A minibinder for the active-site face of HPr

One histidine distinguishes this site: the one on which the phosphocarrier protein HPr carries its phosphoryl group. The target is HPr from an Actinomycetes bacterium, and the binder has 63 residues. Every structure and binding effect described here is a computational prediction, not a measurement.

Target sequence: MKTFKVKIQNSEGLHARPASQLVSLCHRFESNITLTFADMEADGKNITEALGLGAEKDDELIIRAEGKDESEVKEALKKLFTANAPETEKVQEYGDH

Starting binder: SLFPGRFTKEDFLIVLEPIVEISKTDPELIEQGYQFLDFIKPRAEGVTEEEMMEYFEEVVAEQ

Modelled complex:
Amino acid sequence: MKTFKVKIQNSEGLHARPASQLVSLCHRFESNITLTFADMEADGKNITEALGLGAEKDDELIIRAEGKDESEVKEALKKLFTANAPETEKVQEYGDH
Amino acid sequence: SLFPGRFTKEDFLIVLEPIVEISKTDPELIEQGYQFLDFIKPRAEGVTEEEMMEYFEEVVAEQ
């Protein structure tokens, strides 16, 4: 079992597009995936439950992945939530100087 | 909050696509589509309940 946190960095929060990406990605894995926010739990493979969490920008989700591919789930979901970061945070180059 | 805000017609279509795709490999998951319709009806703007049902049923019928 893997338990980890992700931060919602998309300005719209866990809305239609980020939620759809999350659920579609979760369906590629065999593990059971549970999202927790504000004492609410959602099946990571259920779009309505994910949307129903009502998580916004800067909120943290606790994710539990349990199954044979739980480590791959952790890596994929951390990458997904990083990919949804604000534009300014994603355009980092050595060119600061 | 249990309700993340309003949904446009574009938001509805964005969510509908993966529901269809997922249901091709597990048809029992089409029930998530009906659950989604019930969730979105009070939150939708720029799309009517009738339009949403028509789009969803067309997609389901293509299964």

The histidine is target H15, in a loop beside the helical residues A16 and R17. The site also takes in V23, S24 and H27, and a stretch from K45 to G52. Each trial modifies the best design so far and is compared with it.

What is the predicted verdict on S1A+L2R? No real change in binding. Both positions lie in the binder's opening loop. S1 only grazes target G54, and L2, A1 and R2 make no lasting contact, so little is at stake.

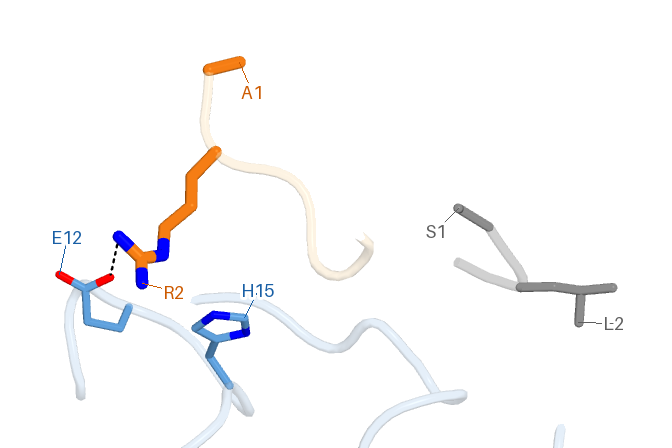
S1A+L2R near target E12 and H15, with old side chains gray, new ones orange and target residues blue. Throughout, dashed lines are the polar contacts of just the one model drawn; a bond that most other predictions lack is treated as absent in the text.

Does Q32E+F39L affect binding? It seems to: predicted binding weakens greatly. In the binder's second helix, Q32 hydrogen-bonds to the backbone of target K45 and rests on N46, while F39 covers T48, L51 and G52. The variant cannot be placed reliably. Glutamate lacks glutamine's hydrogen-bond donor and leucine offers less surface than a ring, but their effects cannot be separated here.

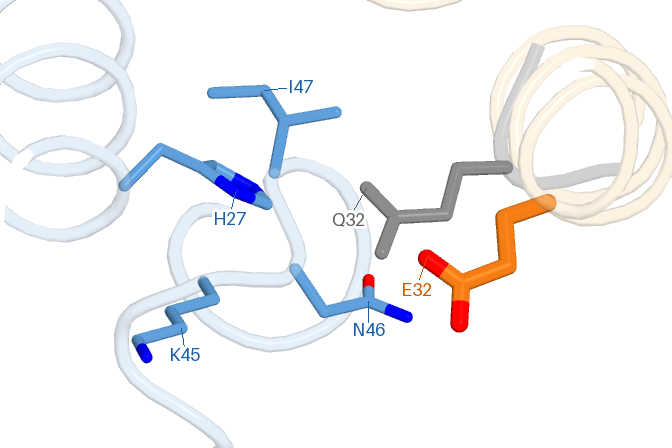
Q32E with target H27, K45, N46 and I47.

Is F3L expected to bind better or worse? Better, and it is carried forward. Neither phenylalanine nor leucine at this loop position stays in touch with the target, so the contacts do not explain the gain.

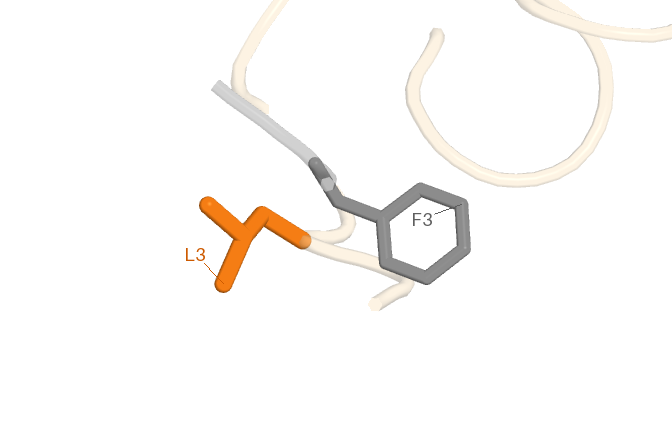
F3L, with no target residue close enough to draw.

How does I22N fare? About equally, in predicted binding. I22, in the binder's first helix, lies against target H27, which the polar asparagine only brushes. That hydrophobic contact appears to contribute little.

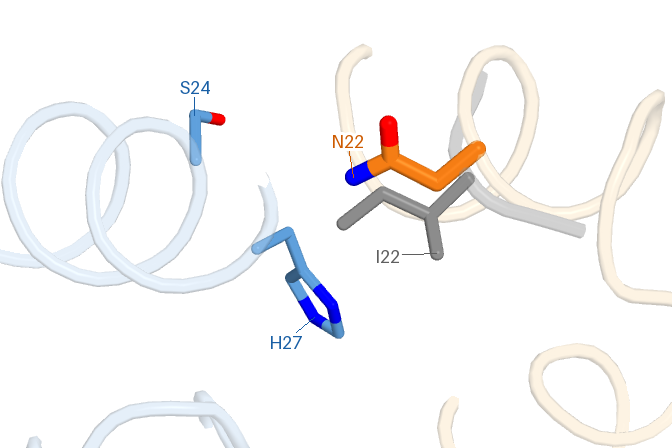
I22N with target S24 and H27.

Is I22F predicted to be a stronger binder or a weaker one? Neither. The ring reaches target S24 as well as H27, and binder P18 settles against V23. The extra contact brings no clear reward, and I22 stays.

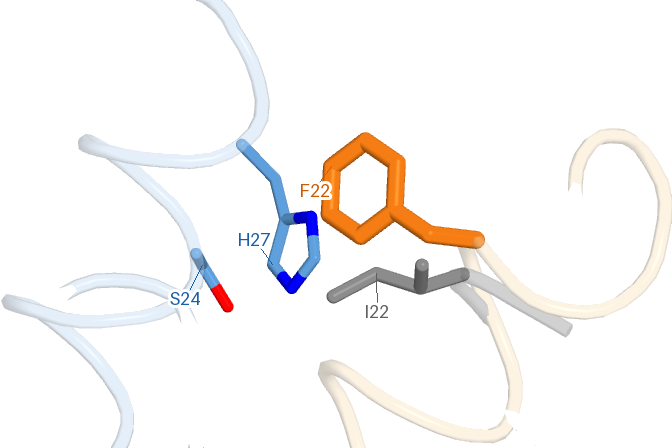
I22F with target S24 and H27.

Does F7L tend to improve or spoil binding? It is predicted to spoil it badly. From the opening loop, binder F7 touches both target H15 and L51. With leucine, no dependable binding arrangement emerges. A flat aromatic ring probably fits against these residues in a way that a smaller, branched side chain cannot.

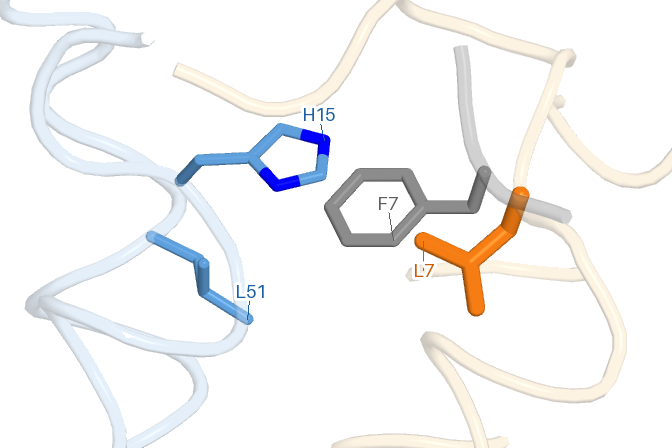
F7L with target H15 and L51.

What is the verdict on I19M? Predicted binding hardly changes. In the first helix, methionine meets target I47 just as isoleucine does, suggesting that either hydrophobic side chain serves. Binder Q32 loses its hydrogen bond to the K45 backbone at no evident cost. I19 stays.

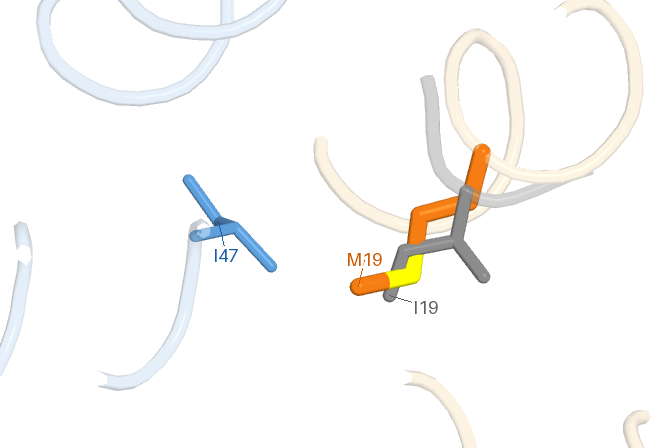
I19M with target I47.

Does G5R+P18A make a difference? It seems to: predicted binding improves greatly, and both substitutions are kept. G5 has no lasting contact, whereas R5 reaches from the loop to lie against target E12 and H15 and hydrogen-bonds to the E12 backbone. In the first helix, P18 only skims S20 and S24, while A18 sits on S20, although binder I14 loses its backbone hydrogen bond to that serine. Arginine may extend the interface and alanine may steady the helix, but neither can be credited alone.

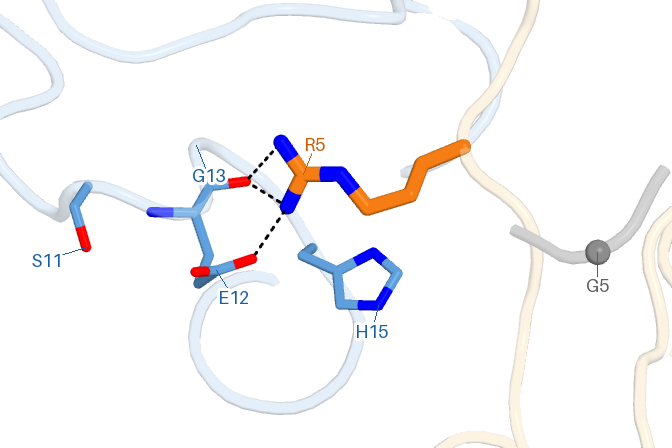
G5R with target S11, E12, G13 and H15.

Should F7W be expected to bind better or worse? Worse. Tryptophan keeps phenylalanine's contacts with target H15 and L51 and adds A16. Since leucine also does poorly, the position seems to require a particular size and shape, which added contact cannot replace.

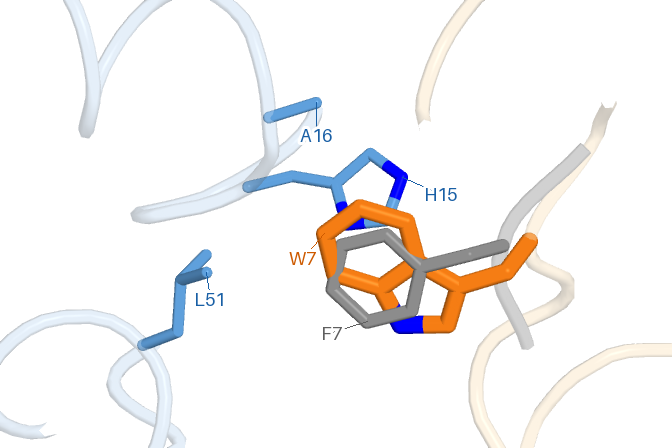
F7W with target H15, A16 and L51.

How does I22N fare now that R5 and A18 are present? Predicted binding is again about equal, so I22 remains. This time asparagine rests on target H27 as isoleucine does, further suggesting that the position tolerates varied chemistry.

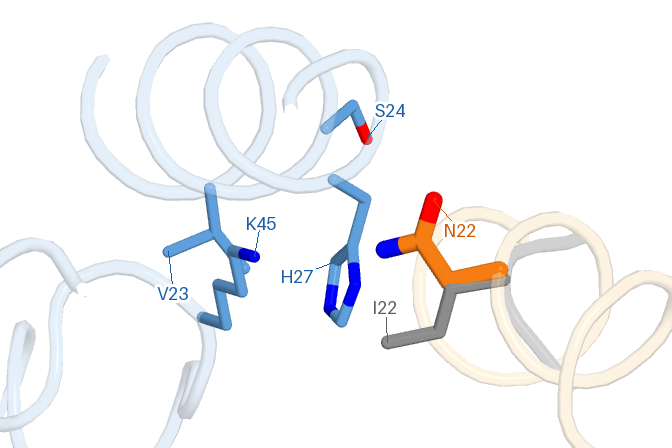
I22N with target V23, S24, H27 and K45.

Which describes L29F, a stronger binder or a weaker one? A stronger one, by prediction, and it becomes the best design so far. In the second helix, L29 touches target H27, while F29 spans H27 and V23. Binder D26 now rests on H27 and hydrogen-bonds to it, and Q32 gains a hydrogen bond to the I47 backbone. The broader ring plausibly covers this patch better and helps seat its polar neighbors.

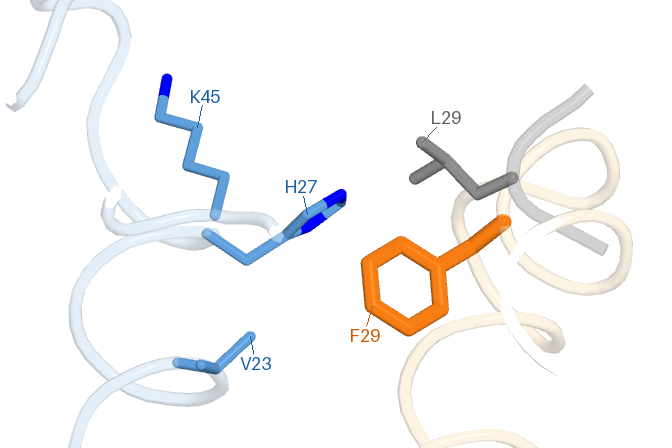
L29F with target V23, H27 and K45.

With F29 in place, does F7W improve or spoil binding? It is again predicted to spoil it. Tryptophan adds target A16 to H15 and L51, but binder F39 loses touch with G52. The bulkier ring may disturb the packing around L51, which both binder residues share.

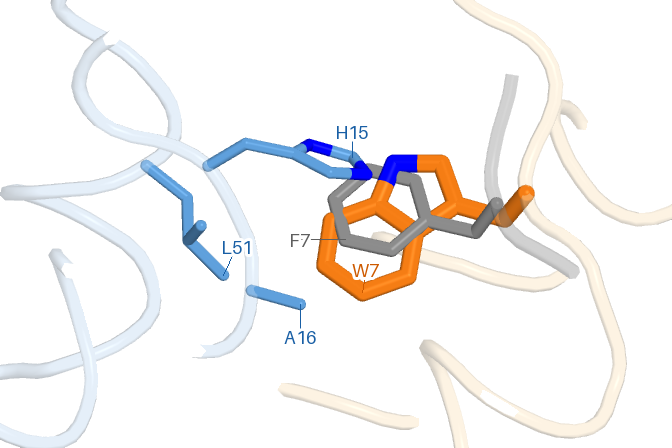
F7W with target H15, A16 and L51.

What is the verdict on F39M? Unfavorable: weaker predicted binding. Methionine retains target T48 and L51 but gives up G52. Glycine has no side chain, so it leaves a flat patch of helix that a rigid ring probably covers better than a flexible chain does.

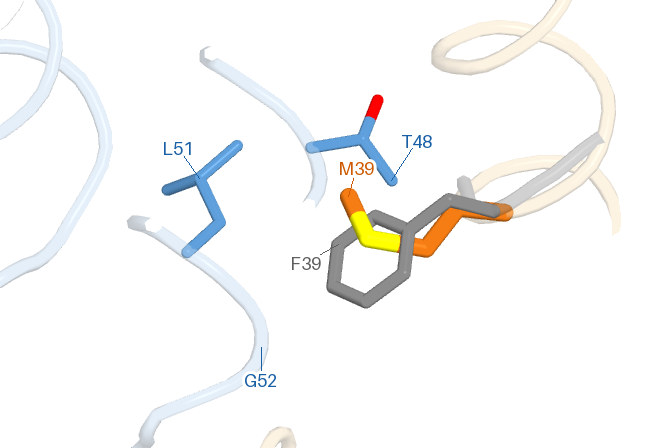
F39M with target T48, L51 and G52.

Does E51Q in the binder affect predicted binding? It doesn't appear to, and E51 stays. This third-helix position has no sustained target contact with either side chain, so removing its charge understandably matters little.

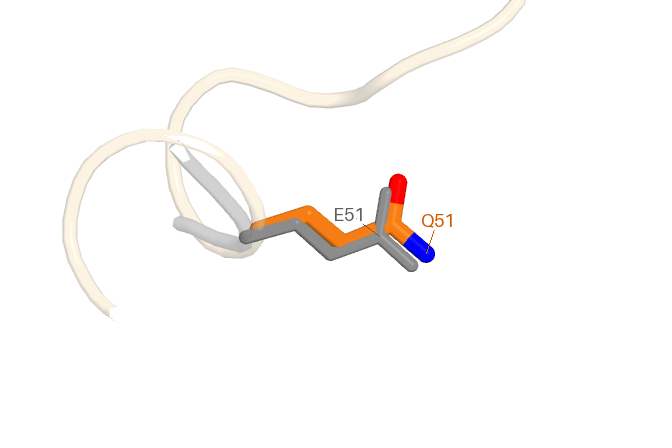
E51Q, with no target residue close enough to draw.

Is F36Y expected to bind better or worse? Worse. In the second helix, F36 lies against target L51 and makes a backbone hydrogen bond with T48. Tyrosine keeps the packing but loses that bond. Its added hydroxyl may be awkward to accommodate, nudging the helix out of place.

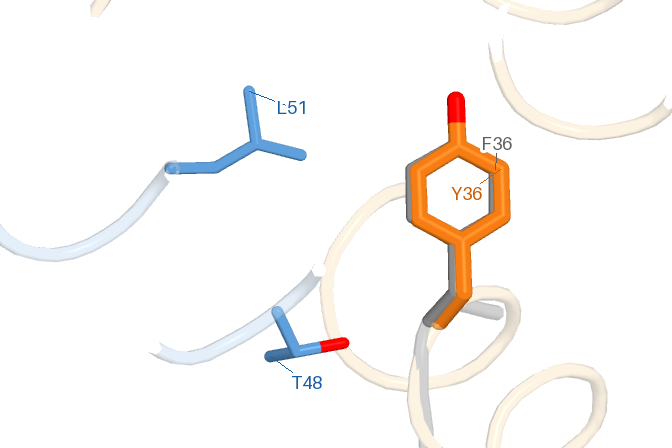
F36Y with target T48 and L51.

How does F7W+F39M fare? Far worse, in predicted binding. As before, W7 adds target A16 and M39 gives up G52, and now binder R5 also loses a salt bridge with target E56. Each substitution is unfavorable alone, and together their costs appear to accumulate.

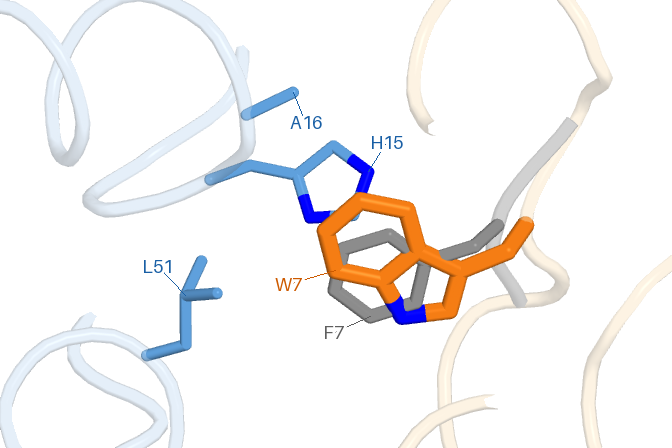
F7W with target H15, A16 and L51.

Is E10Y predicted to be stronger or weaker? Neither, so it is not kept. E10, in the first helix, forms a salt bridge with target R17 in the starting design but by now scarcely reaches it. Tyrosine makes a hydrogen bond to R17, perhaps too exposed to water to be worth much.

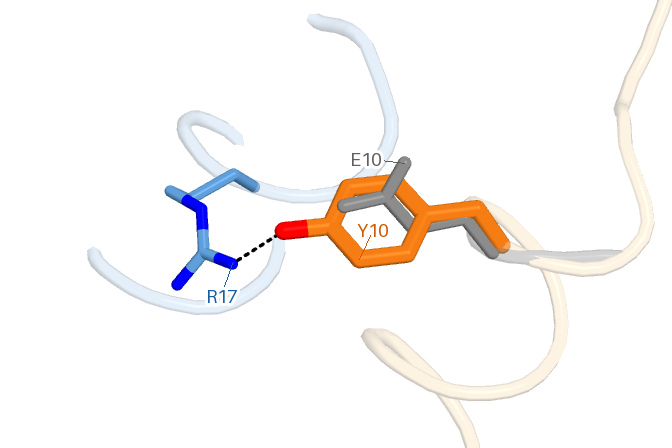
E10Y with target R17.

Does I19P tend to improve or spoil binding? It is predicted to spoil it severely. Position 19 exchanges its packing on target I47 for a backbone hydrogen bond with S24. Binder V20 moves against H27, while I22 leaves S24 and D26 loses its hold on H27. Proline lacks the backbone NH that a helix needs, so it probably distorts this one and shifts the interface.

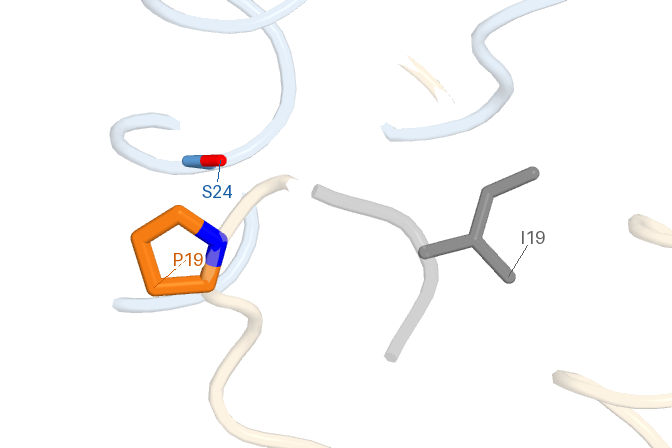
I19P with target S24.

The best design overall carries F3L+G5R+P18A+L29F and is predicted to bind far better than the starting binder, with a confidently modelled interface.

Final binder: SLLPRRFTKEDFLIVLEAIVEISKTDPEFIEQGYQFLDFIKPRAEGVTEEEMMEYFEEVVAEQ

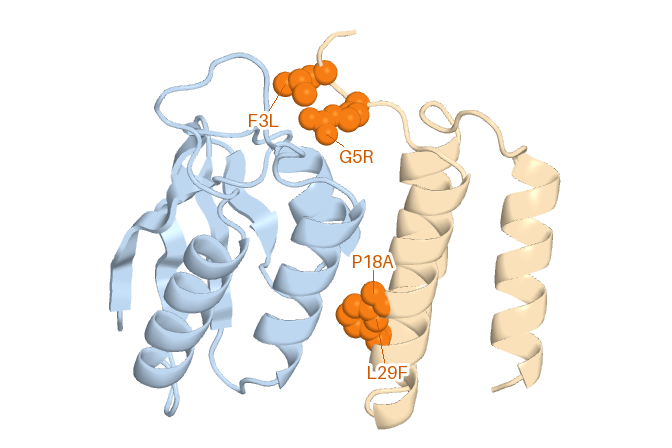
The final complex, with the target pale blue, the binder pale orange and side chains that differ from the start as orange spheres.

What does this target want from a binder? The predictions favor phenylalanines around target L51: binder F7 reaching to H15, F36 beside T48, and F39 covering T48 and G52. They also favor phenylalanine at binder position 29, across V23 and H27, and a helix-compatible hydrophobic residue at 19, either isoleucine or methionine, against I47.

Polar contacts surround this core. Binder R5 meets target E12, H15 and E56, though its predicted benefit is seen only together with A18. D11 hydrogen-bonds to H15, D26 to H27, Q35 to N46, and Q32 to the K45 and I47 backbones, but none of these is tested alone. Leucine is favored over phenylalanine at position 3 for reasons the contacts leave open, while positions 1, 2, 10, 22 and 51 tolerate the changes tried.

The predictions argue against leucine or tryptophan at 7, tyrosine at 36, methionine at 39, proline at 19 and the pair Q32E+F39L. An added contact is no guarantee of stronger predicted binding, and around target L51 the fit of each ring seems to matter most.